Client: My target is cytochrome c from Alphaproteobacteria, possibly just one domain of it.

The target sequence: MRRTVIAAGIGVLLLAAGAGWWYGATAVRAPATSAADQAALLATGERTYANNCVECHGPAGGGQPDWRQRKANGRMPAPPLNGTGHTWHHPDPHLYAVVSKGVAALAPEGYQSDMKGFGDKLSERETRAVIAYVKQWWAAEIRARQKDITERATSSR

My starting design, a 65-residue minibinder: QSKKEKAQDIIDEIQEVIKEIKETIYKLKNEKLDKQERAAEIFELIDLLYILYNDISFLHDLLNQ

Structure prediction before any mutation:
Amino acid sequence: MRRTVIAAGIGVLLLAAGAGWWYGATAVRAPATSAADQAALLATGERTYANNCVECHGPAGGGQPDWRQRKANGRMPAPPLNGTGHTWHHPDPHLYAVVSKGVAALAPEGYQSDMKGFGDKLSERETRAVIAYVKQWWAAEIRARQKDITERATSSR
Amino acid sequence: QSKKEKAQDIIDEIQEVIKEIKETIYKLKNEKLDKQERAAEIFELIDLLYILYNDISFLHDLLNQ
């Protein structure tokens, strides 16, 4: 039996489950075939981050002050993406869903979030690229732990 | 980085996640939340439990190497 990982925004995730259809039908993981391909992906990710993410998450992914505290308008501040928050605790399908669909689409109906979905603006490759780019800020051990989380969430059988 | 140091880092992470869980429960218990706000706090709590599960699983795997 397969489970779908449905990602909510920062610090909110319901279930750790991999579903064969969740990225098999909508996103194809590009194989890393060479150092040049990886460099091109990271260059795409850097541009994608600079154009779409930096205003809220900061130039080094540090997020906003007091990111765990709801703002006066009831919305959450942008969390750090640099390995000091909870982003790395989530599998890649969750991270992809947050960027593509936004937090509100993954949260209870009527939830409001400043983290909008970028699926209408970013290609699948750009979405994968920006996720790969922010991982560059993580310590190697953090990347390894998150890779294991992803493998466990996407493991079938 | 020794196995003991790695385990301590994971334990420190677990302690921080537990603190966040307590803060979320405090909000659910003590703040006047409308239906949507309460659902959002419960959603946050569920996510924190997922995080905690993964941290404990890492500790378990590390200690059984």
């Amino acid at each position: 039996m397969r489970r779908t990982v449905i990602a909510a925004g920062i610090g909110v995730l319901l279930l750790a489950a991999g579903a064969g259809w969740w990225y098999g039908a909508t996103a194809v993981r590009a194989p890393a075939t060479s150092a040049a391909d990886q460099a091109a992906l990271l260059a795409t990710g850097e541009r994608t981050y600079a154009n779409n993410c930096v205003e809220c998450h900061g130039p080094a992914g540090g997020g906003q002050p007091d990111w765990r505290q709801r703002k006066a308008n009831g919305r959450m501040p942008a969390p750090p993406l640099n390995g000091t928050g909870h982003t790395w605790h989530h599998p890649d399908p969750h991270l992809y869903a947050v960027v593509s669909k936004g937090v509100a689409a993954l949260a209870p109906e009527g939830y409001q979030s400043d983290m909008k979905g970028f699926g209408d603006k970013l290609s699948e490759r750009e979405t994968r690229a920006v996720i790969a780019y922010v991982k560059q800020w993580w310590a190697a051990e953090i990347r390894a732990r998150q890779k294991d989380i992803t493998e466990r969430a996407t493991s079938s059988r | 980085q020794s196995k003991k140091e790695k385990a301590q880092d994971i334990i420190d992470e677990i302690q921080e996640v537990i603190k966040e869980i307590k803060e979320t429960i405090y909000k659910l218990k003590n703040e006047k939340l409308d239906k949507q706000e309460r659902a959002a706090e419960i959603f946050e709590l569920i996510d924190l439990l997922y995080i905690l599960y993964n941290d404990i699983s890492f500790l378990h795997d590390l200690l059984n190497q």

What does the site look like?

Consultant: The binder's two helices face a surface of target loops and helices. It includes a basic loop carrying R68 and R70, the histidines H86, H89 and H90, a largely nonpolar patch from V103 to Y111, and a charged helix bearing R145 and D148. Every structure and binding effect here is computed, with nothing measured. Each mutant is compared with the reference, the best design so far.

Client: Is predicted binding lower or higher after E20→D + L48→D + I51→M?

Consultant: Lower. On the binder's first helix, the shorter D20 loses contact with target R68 and H86, including a hydrogen bond to the histidine. On the second, D48 and M51 also let go of H86, and the binder shifts. Losing that histidine may matter, but no replacement can be singled out.

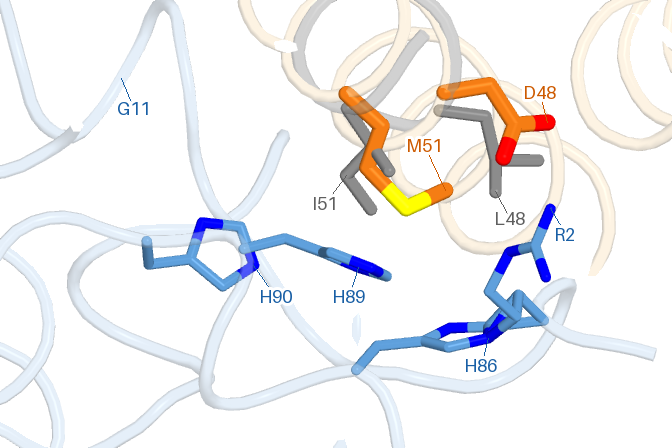
I51→M and L48→D with target H86, H89 and H90, showing old side chains in gray, new ones in orange and target residues in blue. These views use one predicted model apiece and draw its polar contacts as dashes; the text counts only contacts that most of the models share.

Client: Does modelled binding survive K6→H + K27→W + Y50→F intact?

Consultant: No, it weakens. Binder positions 6 and 27 give up glancing contacts with target E141 and R68. F50 still lies against target H90 and P91 and adds H89, but the binder sits differently. These contacts don't clearly explain the decline.

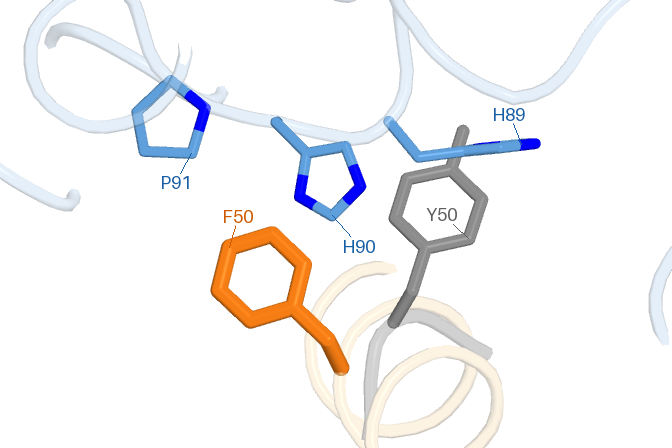
Y50→F with target H89, H90 and P91, the old binder overlaid on the new pose.

Client: Weaker or stronger in prediction: the binder with E20→D + A40→S + D47→E?

Consultant: Weaker. S40 stays against target Y111 and E47 keeps the hydrogen bond to target H90. However, D20 again has no steady partner, and the binder shifts, pulling its F43 off target L106.

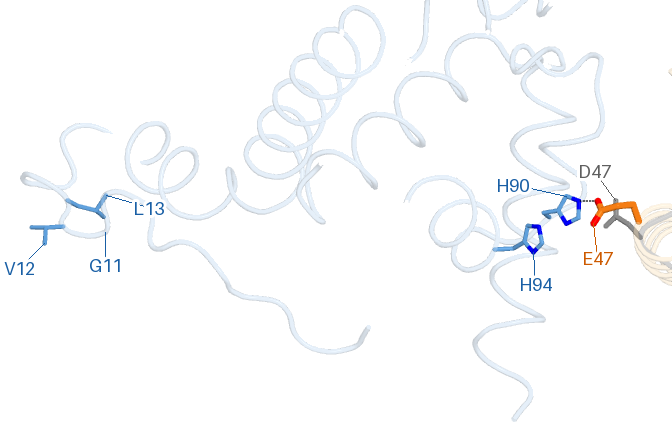
D47→E with target residues including H90 and H94.

Client: Is binding expected to be lower or higher after A40→T?

Consultant: Higher, so this mutant becomes the reference. Alanine touches only target Y111. Threonine also reaches R70 and M76 and hydrogen-bonds to the G74 backbone, suggesting that its methyl and hydroxyl suit this partly polar niche. Nearby, binder E31 gains a salt bridge to target R70.

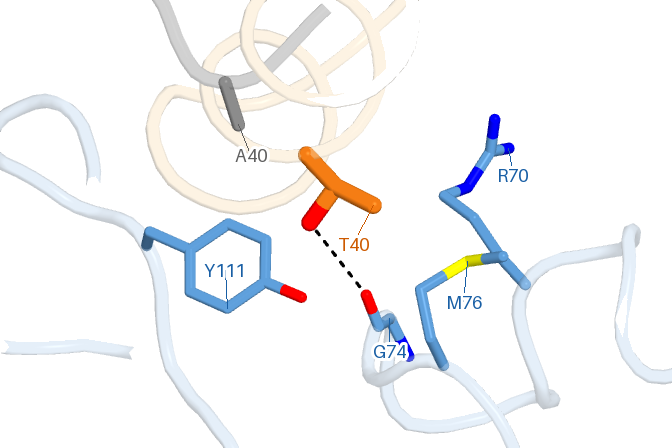
A40→T with target R70, G74, M76 and Y111.

Client: Does predicted binding hold up after Q36→K + E37→D + F43→N?

Consultant: No, it weakens greatly, and the binder cannot be placed reliably. In the reference, Q36 hydrogen-bonds to target N73 and Q112, E37 leans on target R70, and F43 covers the nonpolar patch. A small, polar asparagine probably serves that patch poorly, though the other replacements may contribute.

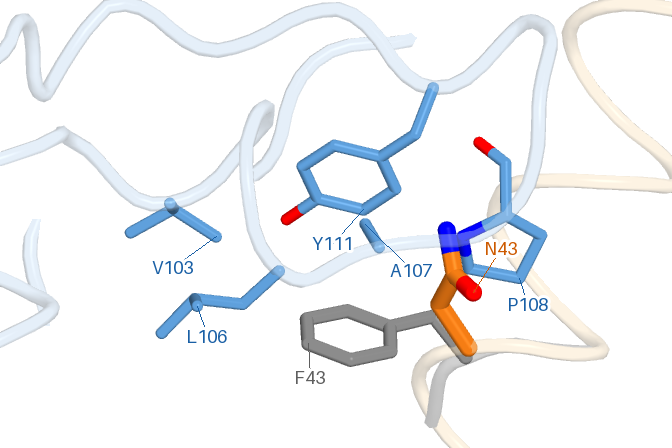
F43→N overlaid on the earlier pose, with target V103, L106, A107, P108 and Y111.

Client: Weaker or stronger, as modelled, with E37→R + E41→R + E44→P?

Consultant: Far weaker, with no trustworthy bound arrangement. The original glutamates face the target's basic loop, E41 pairing with R70 and E44 with R68. Arginines would probably repel that loop, and proline may disrupt the binder's second helix.

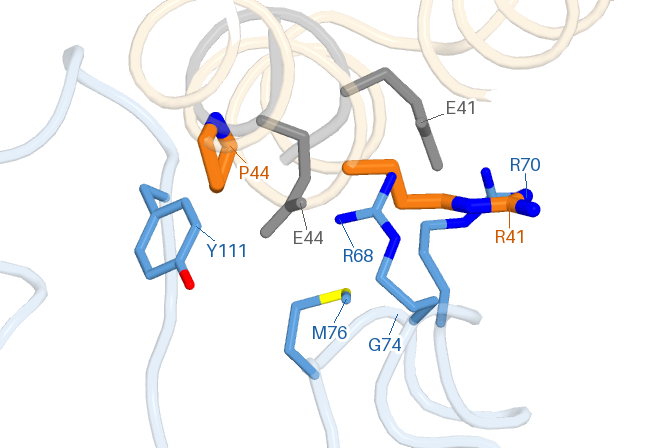
E44→P and E41→R overlaid on the earlier pose, with target R68, R70 and M76.

Client: Is computed binding lower or higher after I51→V?

Consultant: Higher, and V51 joins T40 in the reference. Valine touches target H86 and H89 just as isoleucine does. Binder N54 and D55 gain hydrogen bonds to H89, while binder E13 loses its own. The smaller side chain may let the second helix settle more snugly.

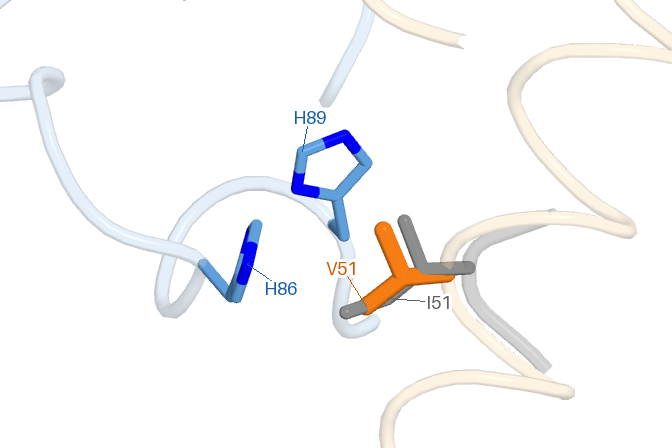
I51→V with target H86 and H89.

Client: Is binding predicted to survive E37→I intact?

Consultant: No, it weakens. Isoleucine keeps contact with target R70 and adds G74, but binder T40 loses touch with R70. Removing a negative charge beside that arginine may cost more than the added packing returns.

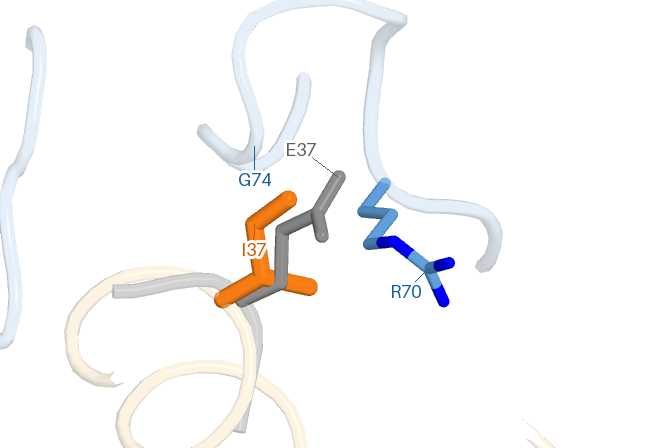
E37→I with target R70 and G74.

Client: Should I expect weaker or stronger binding with E31→Y?

Consultant: Weaker. From the binder's connecting loop, E31 forms a salt bridge with target R70. The uncharged tyrosine only grazes it, so the missing charge pair is the likely cause.

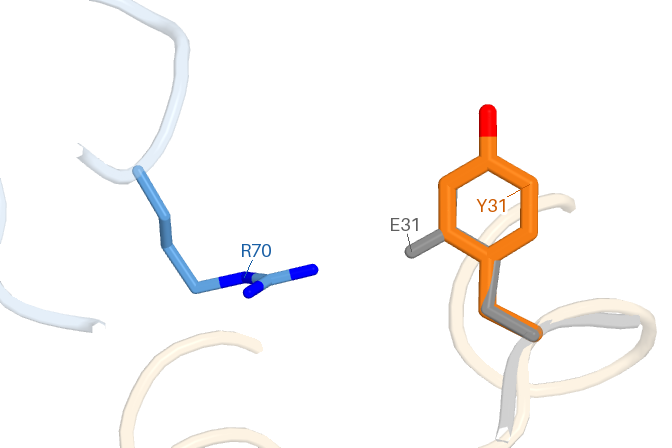
E31→Y with target R70.

Client: Is modelled binding lower or higher after D47→Y?

Consultant: Much lower. Aspartate hydrogen-bonds to target H90, whereas tyrosine bonds to H86 and rests against both. The binder shifts and loses its salt bridges from E13 to target R145 and from E31 to target R70. The ring may be too bulky for this central position.

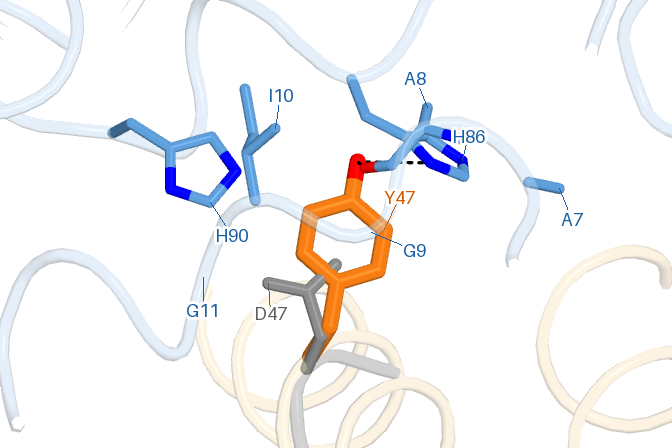
D47→Y with target H86 and H90, the old binder overlaid on the new pose.

Client: Does computed binding survive E20→D + E44→W + F58→Q intact?

Consultant: Yes, and it improves, so all three enter the reference. Where E44 touches target M76, tryptophan spreads across W67, R68, M76 and H86. Q58 keeps phenylalanine's contact with target R145 and adds hydrogen bonds to R145 and D148. D20 loses the bond to H86 but retains the R68 salt bridge. Broader packing and better polar pairing are both plausible, and this mutant cannot separate them.

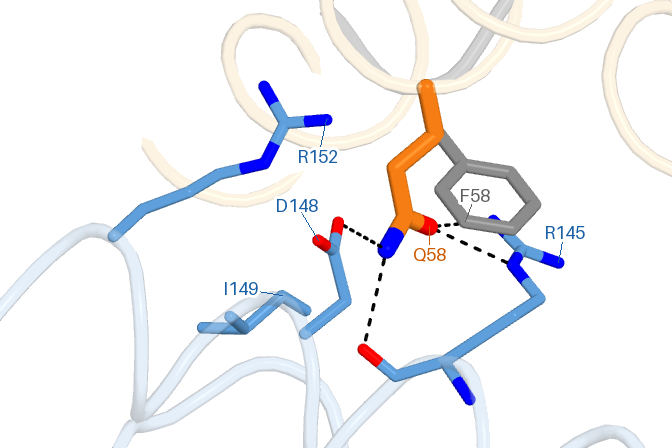
F58→Q with target R145, D148, I149 and R152.

Client: Weaker or stronger in prediction: E16→Y + Q36→F + E41→D?

Consultant: Far weaker. Y16 trades a salt bridge with target R68 for a hydrogen bond and packing. F36 drops glutamine's hydrogen bonds to target N73 and Q112. D41 still pairs with target R70, so the first two replacements look more suspect.

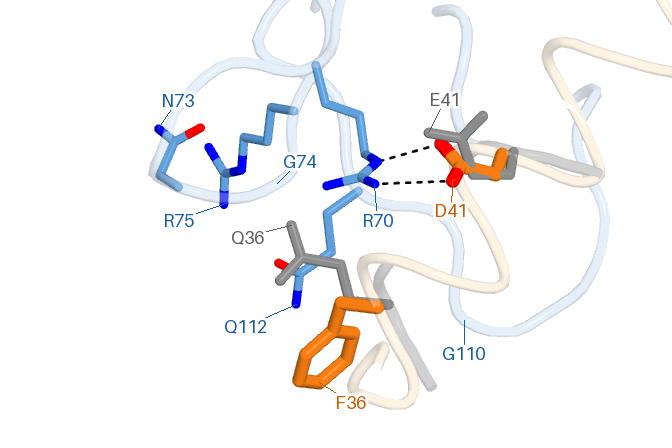
Q36→F and E41→D with target R70, N73, G74 and Q112.

Client: Is predicted binding lower or higher after Y50→F alone?

Consultant: Neither; it is essentially the same, and the reference keeps Y50. Both rings rest on target H90 and P91, so the hydroxyl seems dispensable. That hints that K6→H or K27→W drives the earlier decline, although the reference has since changed.

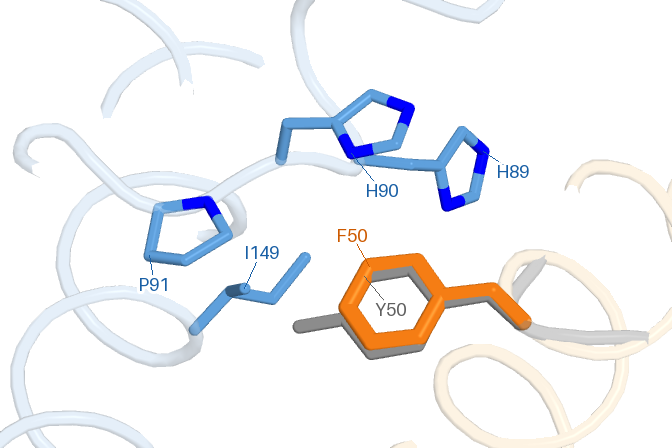
Y50→F with target H89, H90, P91 and I149.

Client: Does modelled binding come through E16→F intact?

Consultant: No, it weakens sharply. Phenylalanine lies against target R68 but cannot form the salt bridge. The binder shifts, and its first helix loses packing with target W88, E141 and R145. Together with the Y16 mutant, this suggests that the charge matters here.

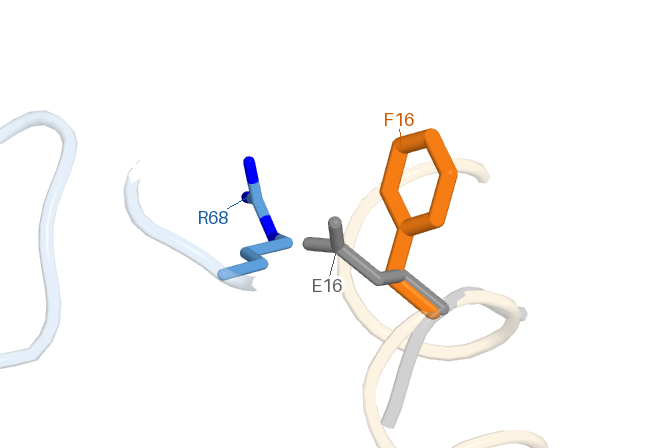
E16→F with target R68, the old binder overlaid on the new pose.

Client: Weaker or stronger, as computed, with F43→L?

Consultant: Far weaker. Leucine retains target A107, P108 and Y111 but no longer reaches V103 or L106. Being hydrophobic is apparently not enough, as spanning this patch seems to take the larger ring.

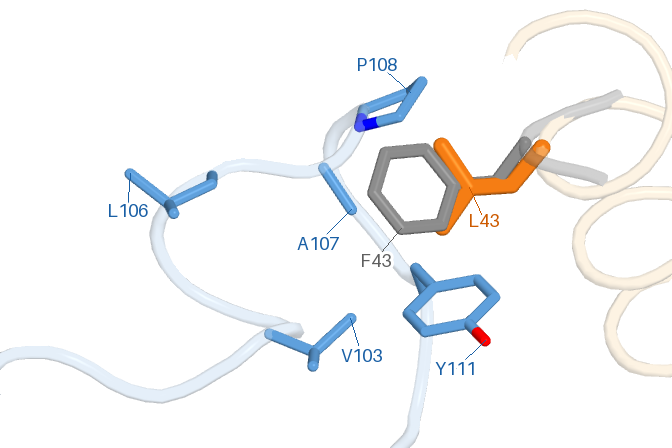
F43→L with target V103, L106, A107, P108 and Y111.

Client: Is expected binding lower or higher after K6→H + A39→E + F43→L?

Consultant: Much lower, with no dependable placement of the binder. In the reference, K6 pairs with target E141, and the small A39 sits against target G110 and Y111. Changing those could add harm, but F43→L is already very costly alone.

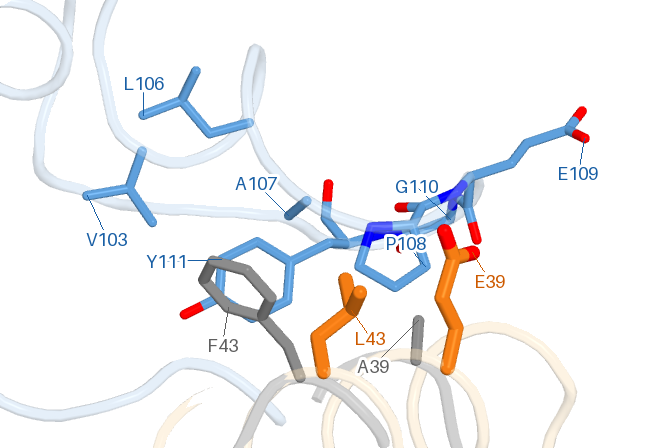
F43→L and A39→E overlaid on the earlier pose, with target V103 and L106 through Y111.

Client: Does predicted binding survive K27→R + E41→D + D47→E intact?

Consultant: No, it weakens, although every charge is preserved. R27 loses lysine's hydrogen bond to target Q69, and E47 bonds to target H90 but no longer H86. D41 keeps the salt bridge to target R70. Side-chain length and shape seem to matter alongside charge.

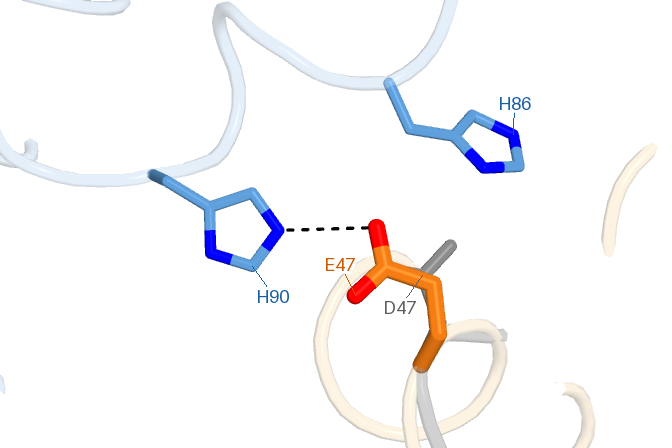
D47→E with target H86 and H90, the old binder overlaid on the new pose.

Client: Which design is best overall?

Consultant: The one carrying E20→D + A40→T + E44→W + I51→V + F58→Q. It is predicted to bind far better than the start, with a confidently modelled interface.

Its sequence: QSKKEKAQDIIDEIQEVIKDIKETIYKLKNEKLDKQERATEIFWLIDLLYVLYNDISQLHDLLNQ

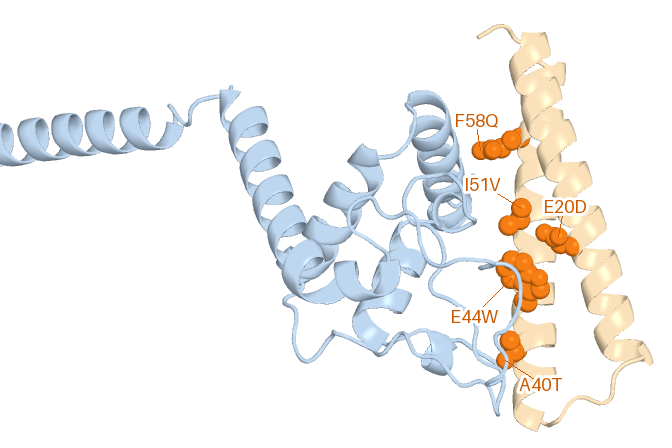
The whole final complex, with the target pale blue, the binder pale orange and side chains that differ from the start as orange spheres.

Client: So what does this target want from a binder?

Consultant: The predictions favor a closely fitted second helix, with phenylalanine at binder position 43 across the nonpolar patch, threonine at 40 for packing and a backbone hydrogen bond, and compact aspartate at 47 and valine at 51 against the histidines. Either tyrosine or phenylalanine serves at 50.

They also favor acids facing the target's basic loop, most clearly binder E16 for R68 and E31 and E37 for R70. Binder W44, with its broad ring, and the hydrogen-bonding Q36 and Q58 look useful too, though that evidence comes only from combined replacements.

They disfavor shrinking F43, putting a bulky ring at 47, and exchanging the acids at 16, 31 or 37 for hydrophobic or aromatic side chains. Added positive charge facing target R70 and proline in the second helix are probably best avoided as well.